# A nanobody against a ribosomal subunit interface protein

The surface this nanobody covered took in parts of two helices, along with neighboring strands and loops, on a ribosomal subunit interface protein from Echinimonadaceae. All structures and binding outcomes here were computed, not measured.

Target sequence, possibly a single domain: MNIEITCKTMPVTPSIREHISYAFSKLERLDVQLINPRVVIEKDGNDIMVEARILTPGNEIFAKANHENFQTATNRLVDKLKQQVIRHRGKQTTARTQAA

Starting nanobody: QVQLAESGGGLVQPGGSLRLSCSASGGILGLLYAGWYRQAPGKQRELVASIDVLRIGGTNYADSVKGRFTISRDNVEKRVYLEMNNLKPEDTAVYYCNAIDIGGEYWGQGTQVTVSS

In silico complex, binder last:
């Protein structure tokens, strides 16, 4: 997965890129095409804010998460994206029937 | 503004021990990397020990200090330590704390460690 990563306060180090790439690899297990993943990292007061935009066929997924710890913020971000992917892929028939 | 401060340096006899501490006066937000570097007179600054917070087994040591020095950090107090045991005259140098967080890279002003009879 090729991820565009921007950090507003410093250059993206190999460790940051490796960490983000590893975390996002968990999304690949969900059998959904993930297009042009973009991640932004910045300070948010005493926290680190991470946000992501990913295109999927027929949809756009967006999430953000905050935590003082970068690893925790990243894990929360991926969990939120994962839930959106699961809803799009696995519960789509039920949701379409009910939502119209 | 973040400023790093080293403490624990001093004069010690060969075979002795010291514990260096590094703290941040303005707080380090989301620590990613911490390291100890040293520079002896007339020599280049060299890495002594480092922690890459994002990697499993992310500690690294210079060959010259393996088994004698231990780097550690306290996530609650946001401090980094270098325990130095079995010190040798060749360990004499100014020791610098280095840290990287999302806000950038920071260096301390250094603390002198002198190992002499």
């Amino acid at each position: 997965m090729n991820i565009e990563i921007t950090c507003k306060t410093m250059p993206v180090t190999p460790s940051i890129r490796e960490h983000i790439s590893y975390a996002f690899s968990k999304l690949e297990r969900l059998d959904v095409q993930l297009i042009n993943p973009r991640v932004v990292i910045e300070k948010d007061g005493n926290d680190i804010m991470v946000e992501a935009r990913i295109l999927t066929p027929g949809n756009e997924i967006f999430a953000k998460a905050n935590h003082e710890n970068f690893q925790t913020a990243t894990n929360r971000l991926v969990d939120k994206l994962k839930q959106q992917v699961i809803r799009h892929r696995g519960k789509q028939t039920t949701a379409r029937t009910q939502a119209a | 503004q973040v400023q790093l401060a080293e403490s624990g340096g001093g004069l010690v006899q060969p075979g002795g021990s010291l514990r260096l501490s590094c703290s941040a006066s303005g707080g380090i937000l989301g620590l990613l990397y911490a390291g100890w570097y040293r520079q002896a007179p007339g020599k280049q600054r060299e890495l002594v020990a480092s922690i890459d917070v994002l990697r499993i087994g992310g500690t690294n040591y210079a060959d010259s200090v393996k088994g004698r020095f231990t780097i550690s950090r306290d996530n609650v107090e946001k401090r980094v330590y270098l325990e130095m045991n079995n010190l040798k005259p060749e360990d004499t140098a100014v020791y610098y704390c280095n840290a990287i967080d999302i806000g950038g890279e920071y260096w301390g002003q250094g603390t002198q460690v002198t190992v002499s009879s």

Numbering runs sequentially along each chain, not by an antibody scheme. The starting design, which could not be placed reliably on the target, was the first running best.

## The three binding loops

The first candidate combined D52W in CDR2 with D101F in CDR3, replacing two aspartates whose contacts were unknown. Introduced into this binder, the pair was a predicted setback and was dropped. Its placement remained uncertain, so no contacts explained the decline.

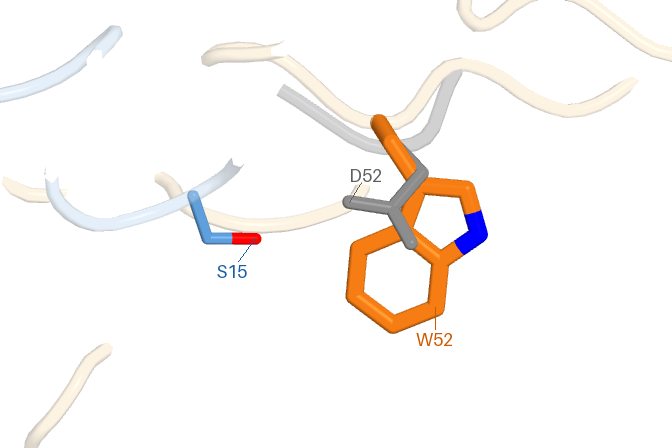
D52W near target Ser15, with the old binder laid onto the new pose; old side chains are gray, new ones orange and target residues blue. Here and below, any dashes link polar atoms that lie close in one sampled model; a bond that most other predictions lack is treated as absent in the text.

V53F in CDR2 and I102L in CDR3 exchanged hydrophobic residues that also had no known partners. With these mutations, predicted affinity stayed about where it was, and the running best stood. Without a dependable pose, this said little about either position.

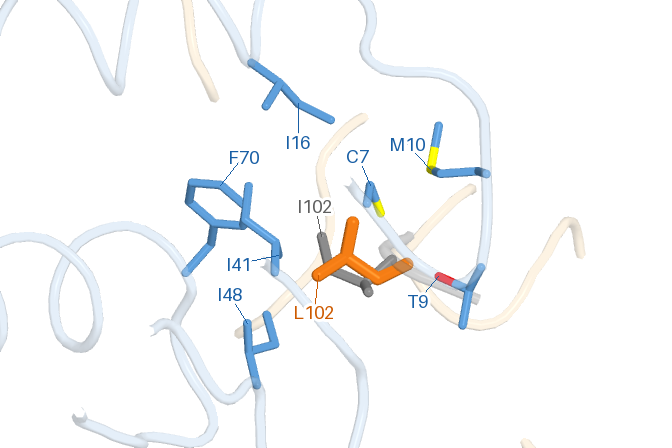
I102L among target residues including Cys7, Ile41, Ile48 and Phe70.

L29A and Y33S shrank two CDR1 residues, again with no established contacts. The pair greatly improved predicted binding and became the running best. A credible pose emerged, with binder Ala29 against target Lys43, Asn46 and Asp47, while Ser33 made no consistent contact. Removing bulk may have let CDR1 settle, though neither mutation could be credited alone.

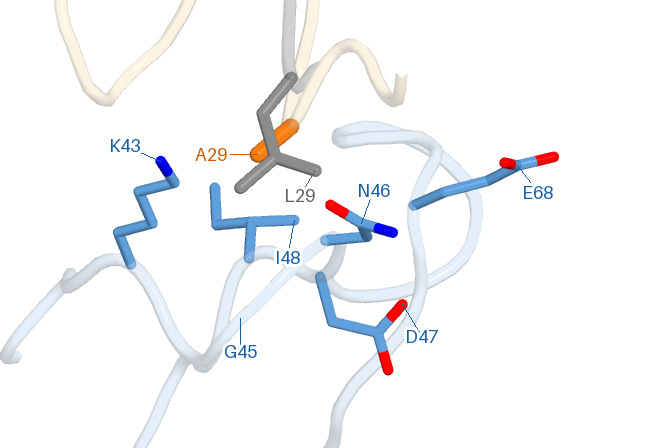
L29A beside target residues including Lys43, Asn46 and Asp47.

## CDR3 and the target's strands

I102V shortened an isoleucine that lay against target Cys7, Met10, Ile41 and Lys43, with a backbone hydrogen bond to Thr9. The modelled interaction suffered, and the mutation was discarded. Valine kept that bond and Ile41 and met Ile48 and Phe70, but lost the other three partners. A new salt bridge from binder Asp101 to target Lys43 apparently could not compensate for a less complete hydrophobic fit.

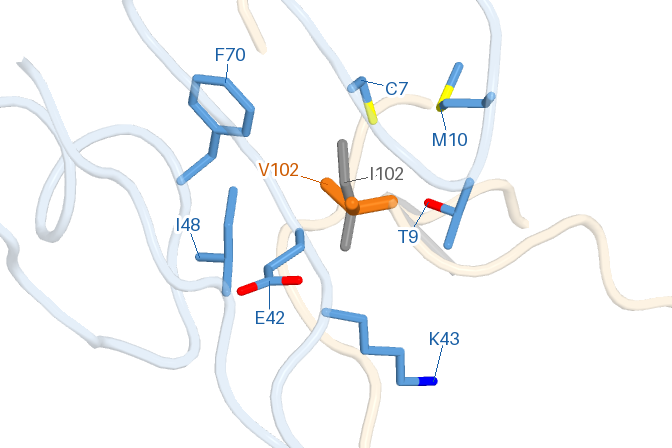
I102V with target residues including Cys7, Thr9, Met10 and Phe70.

I102Q changed the same isoleucine, while G103V replaced a glycine that grazed target Thr9 and Lys43. Once both were in place, the binder was predicted to bind far more loosely, so neither was kept. No reliable pose remained. A polar amide among hydrophobic neighbors, crowding at the glycine, or both could have been responsible.

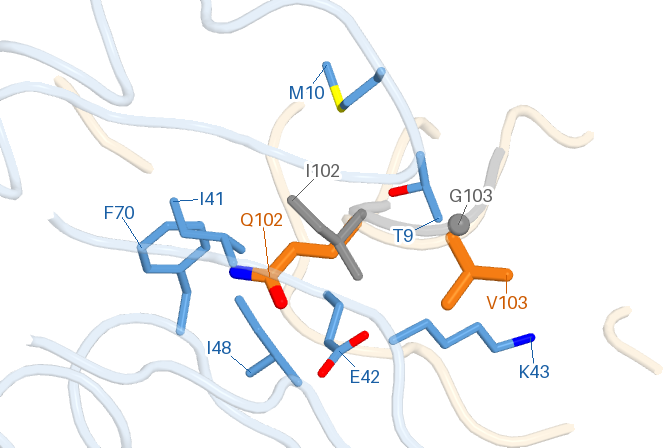
I102Q and G103V laid onto the earlier pose, near target residues including Thr9, Ile41 and Lys43.

## The helices and neighboring loops

I28F enlarged a CDR1 residue that brushed target Asn46 and Glu68. Alongside it, R55Y removed a CDR2 arginine that hydrogen-bonded to Ser15 and formed a salt bridge with Glu18 on a target helix. Together they were a large predicted setback and were rejected. The binder's position became uncertain; losing the charge pair was a plausible cause, though the added CDR1 bulk may have contributed.

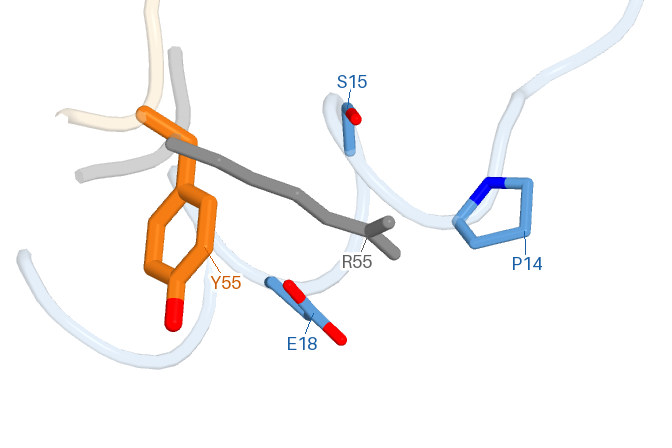
R55Y beside target Pro14, Ser15 and Glu18.

V53F returned with I100Q in CDR3. Binder Val53 had only skimmed target Gln71, and Ile100 had no consistent partner. With this pair, predicted affinity rose, making it the running best. Phe53 formed a backbone hydrogen bond to target Gln71, and Gln100 rested on Met10. Binder Ala29 traded its former partners for Glu68 and a backbone bond to Asn69, while binder Asp101 paired with Lys43. The gain may have reflected this wider resettling, and could not be assigned to either mutation.

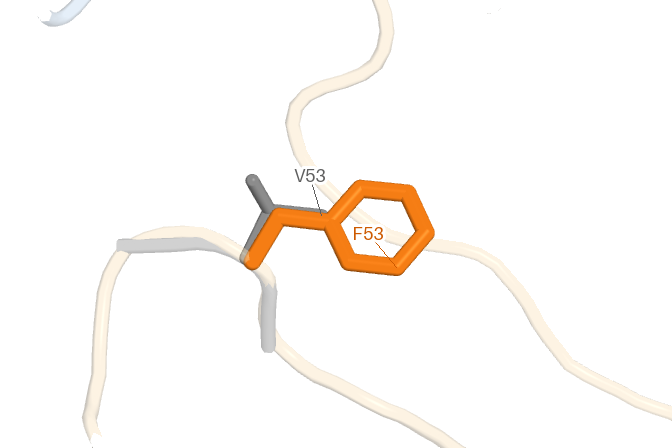
V53F, with no target residue close enough to be drawn.

A29E altered the alanine now lying against target Glu68 and bonded to Asn69, and D52H replaced an aspartate hydrogen-bonded to target Ser15. This combination severely impaired predicted binding and was set aside. No trustworthy pose was found. Glutamate might have been repelled by Glu68, and histidine might have disrupted the Ser15 bond.

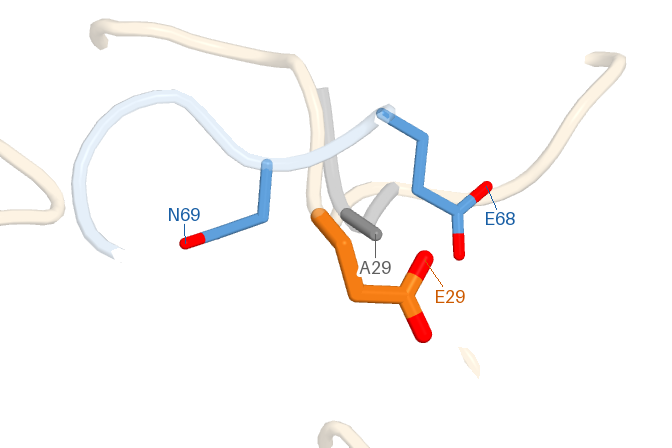
A29E laid onto the earlier pose, beside target Glu68 and Asn69.

F53Y added a hydroxyl to the residue whose backbone bonded to target Gln71. L54N replaced its CDR2 neighbor, a leucine nestled against target Ser15, Ile16, Phe70 and Gln71. The predicted interaction suffered greatly, and the running best stayed. The candidate could not be placed reliably, perhaps because polar asparagine suited the hydrophobic patch between the helices poorly, although tyrosine's part was unresolved.

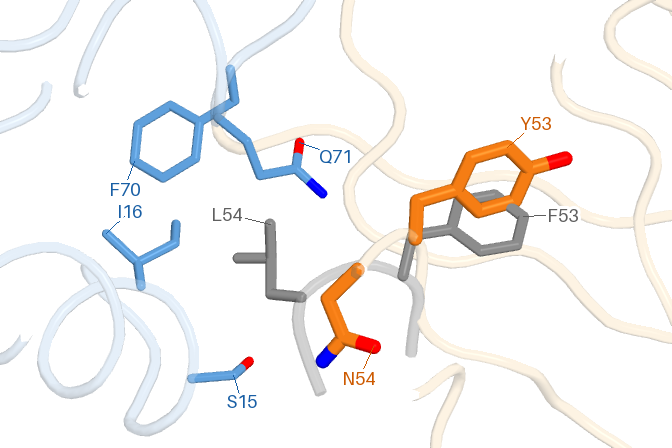
L54N and F53Y laid onto the earlier pose, near target Ser15, Ile16, Phe70 and Gln71.

L32D changed a CDR1 leucine touching target Met10 and Phe70, while R55F replaced the arginine resting on Ser15 and paired with Glu18. Once so altered, the binder was expected to bind much more loosely, and both were dropped. Its pose was no longer dependable. Burying a carboxylate and giving up a salt bridge could each have been costly.

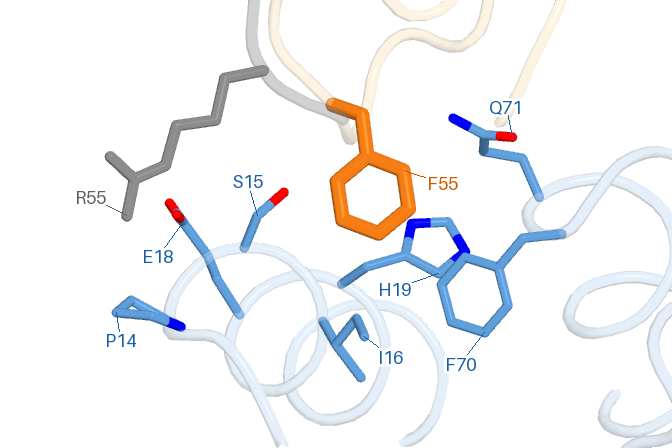
R55F near target residues including Ser15, Glu18 and His19.

## CDR3 beside Thr9 and Lys43

D101G removed the binder side chain that formed a salt bridge with target Lys43. Introduced alone, it was a predicted improvement and became the running best. Gly101 just grazed target Met10. Binder Ala29 left Glu68 and Asn69 and returned to Lys43, Asn46 and Asp47, while binder Ile102 lost touch with Lys43. The extra room or flexibility may have been worth more than an exposed salt bridge.

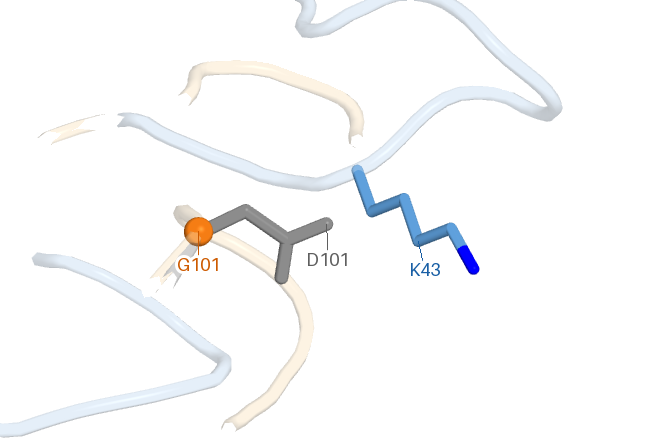
D101G beside target Lys43.

I102T changed the isoleucine, which now contacted target Cys7, Ile41, Ile48 and Phe70 and retained its backbone bond to Thr9. With threonine, predicted affinity fell sharply, and isoleucine stayed. No convincing pose survived. Threonine is both smaller and more polar, which probably explained why it appeared even less suitable than valine.

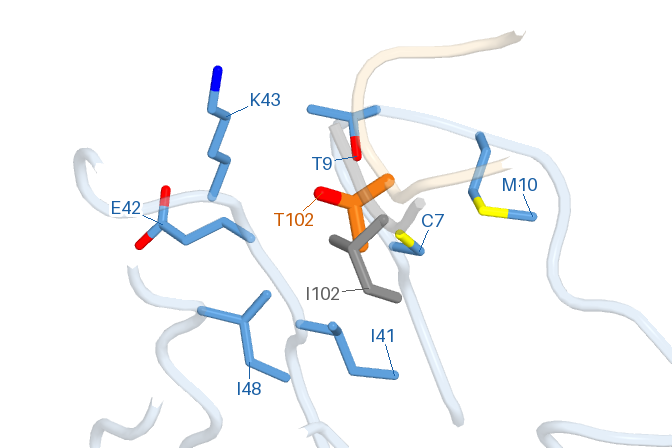
I102T laid onto the earlier pose, among target residues including Cys7, Ile41 and Ile48.

G103N put a side chain on the glycine that lightly touched target Thr9 and Lys43. It greatly impaired predicted binding and was not kept. Asn103 pressed against both residues and binder Ile102 gained Met10, but binder Ala29 lost Lys43. The added contacts did not explain the drop; the loop may have needed glycine's backbone freedom, consistent with the earlier valine-containing candidate.

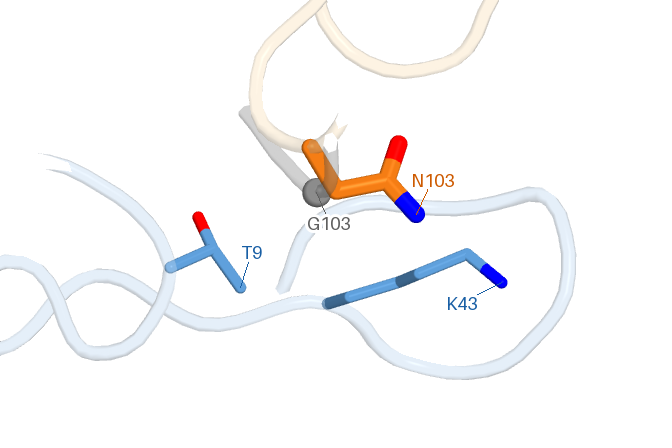
G103N beside target Thr9 and Lys43.

## Around Met10, Phe70 and the helices

L32K replaced the leucine lying on target Met10, Ile16 and Phe70, and F53N replaced the phenylalanine whose backbone bonded to Gln71. The computed interaction suffered badly, leaving the running best unchanged. Placement was again uncertain. Lysine, like aspartate before it, probably brought an unwelcome charge to a hydrophobic patch, though neither was tested alone.

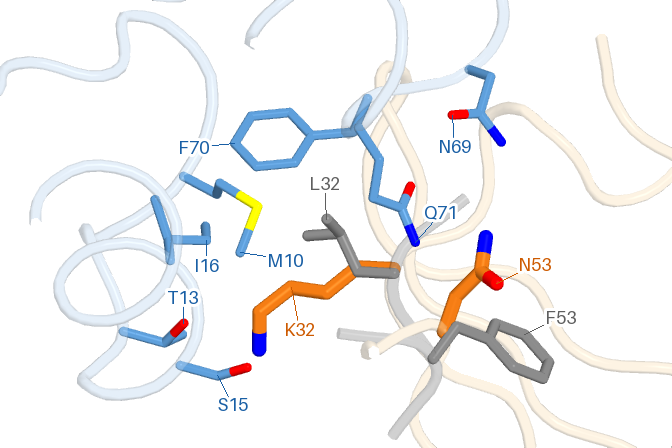
L32K and F53N laid onto the earlier pose, near target residues including Met10, Ile16, Phe70 and Gln71.

G101Q restored a side chain where glycine had skimmed target Met10. Once it carried glutamine, the binder was predicted to bind far more loosely, so glycine remained. Gln101 only brushed Met10 and Lys43, and binder Ala29 lost Lys43, Asn46 and Asp47. Like aspartate, glutamine may have interfered with CDR1's seating, but without supplying a salt bridge.

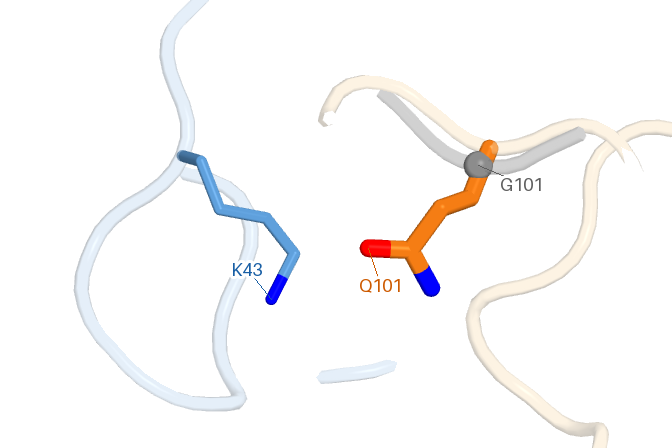
G101Q beside target Lys43.

A29N enlarged the alanine against target Lys43, Asn46 and Asp47. L54H replaced the leucine touching target Ser15, Ile16, His19, Phe70 and Gln71. Introduced together, they were a major predicted setback and were discarded. No reliable pose emerged. Either crowding at binder position 29 or polarity at 54 would have fitted the earlier candidates.

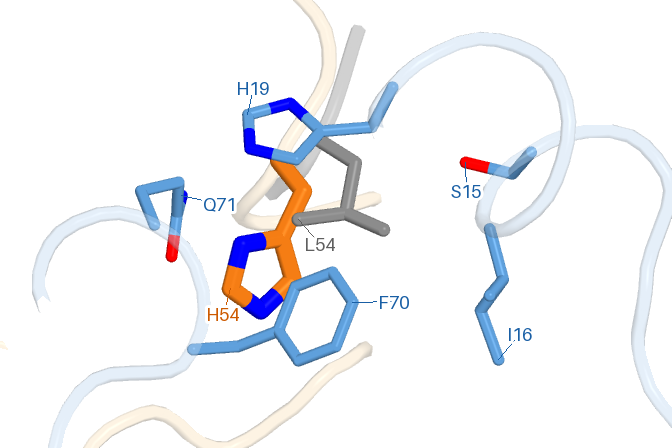
L54H laid onto the earlier pose, among target Ser15, Ile16, His19, Phe70 and Gln71.

D52L removed the aspartate hydrogen-bonded to target Ser15, and R55Y removed the arginine that touched Ser15 and paired with Glu18. With both, predicted affinity fell steeply, and neither was retained. Leu52 merely grazed Ser15, while Tyr55 lay against target Tyr22 and Gln71. Binder Phe53 and Leu54 lost their Gln71 contacts, and Ala29 exchanged Asp47 for Ile48. The new packing apparently could not replace CDR2's polar anchors.

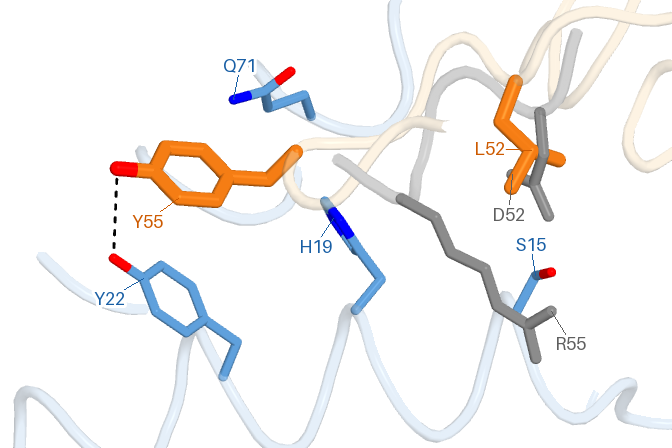
R55Y and D52L near target Ser15, His19, Tyr22 and Gln71, with the old binder laid onto the new pose.

## What the target wants from a binder

The best design overall carried L29A, Y33S, V53F, I100Q and D101G. It was predicted to bind far better than the start, although its modelled interface was only moderately certain.

Final sequence: QVQLAESGGGLVQPGGSLRLSCSASGGIAGLLSAGWYRQAPGKQRELVASIDFLRIGGTNYADSVKGRFTISRDNVEKRVYLEMNNLKPEDTAVYYCNAQGIGGEYWGQGTQVTVSS

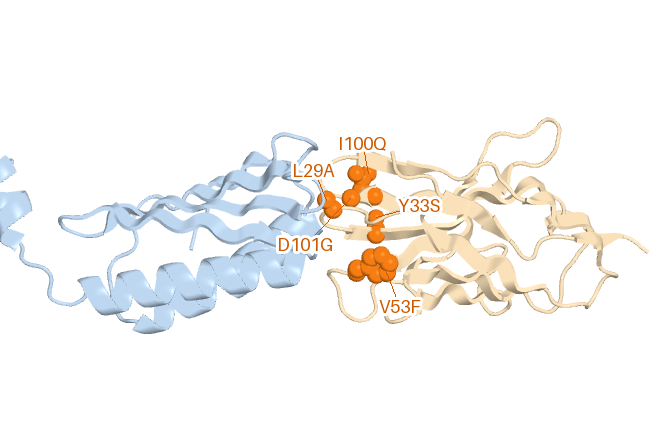
The whole final complex, with the target pale blue, the binder pale orange and side chains that differ from the start as orange spheres.

The predictions favored three hydrophobic binder anchors around target Phe70: Leu32 toward Met10 and Ile16, Leu54 between the helices, and Ile102 toward Cys7, Ile41 and Ile48. Around them, binder Asp52 hydrogen-bonded to target Ser15 and Arg55 paired with Glu18. Backbone hydrogen bonds joined binder Gly30, Phe53 and Ile102 to target Glu68, Gln71 and Thr9, respectively.

They also favored small binder residues near target Lys43: alanine at 29 and glycine at 101 and 103. They disfavored added bulk there, smaller or polar replacements for Ile102, polarity or charge at 32 and 54, and loss of Asp52 or Arg55. The evidence was firmest at 101, 102 and 103, where mutations were tested singly; elsewhere it rested on pairs.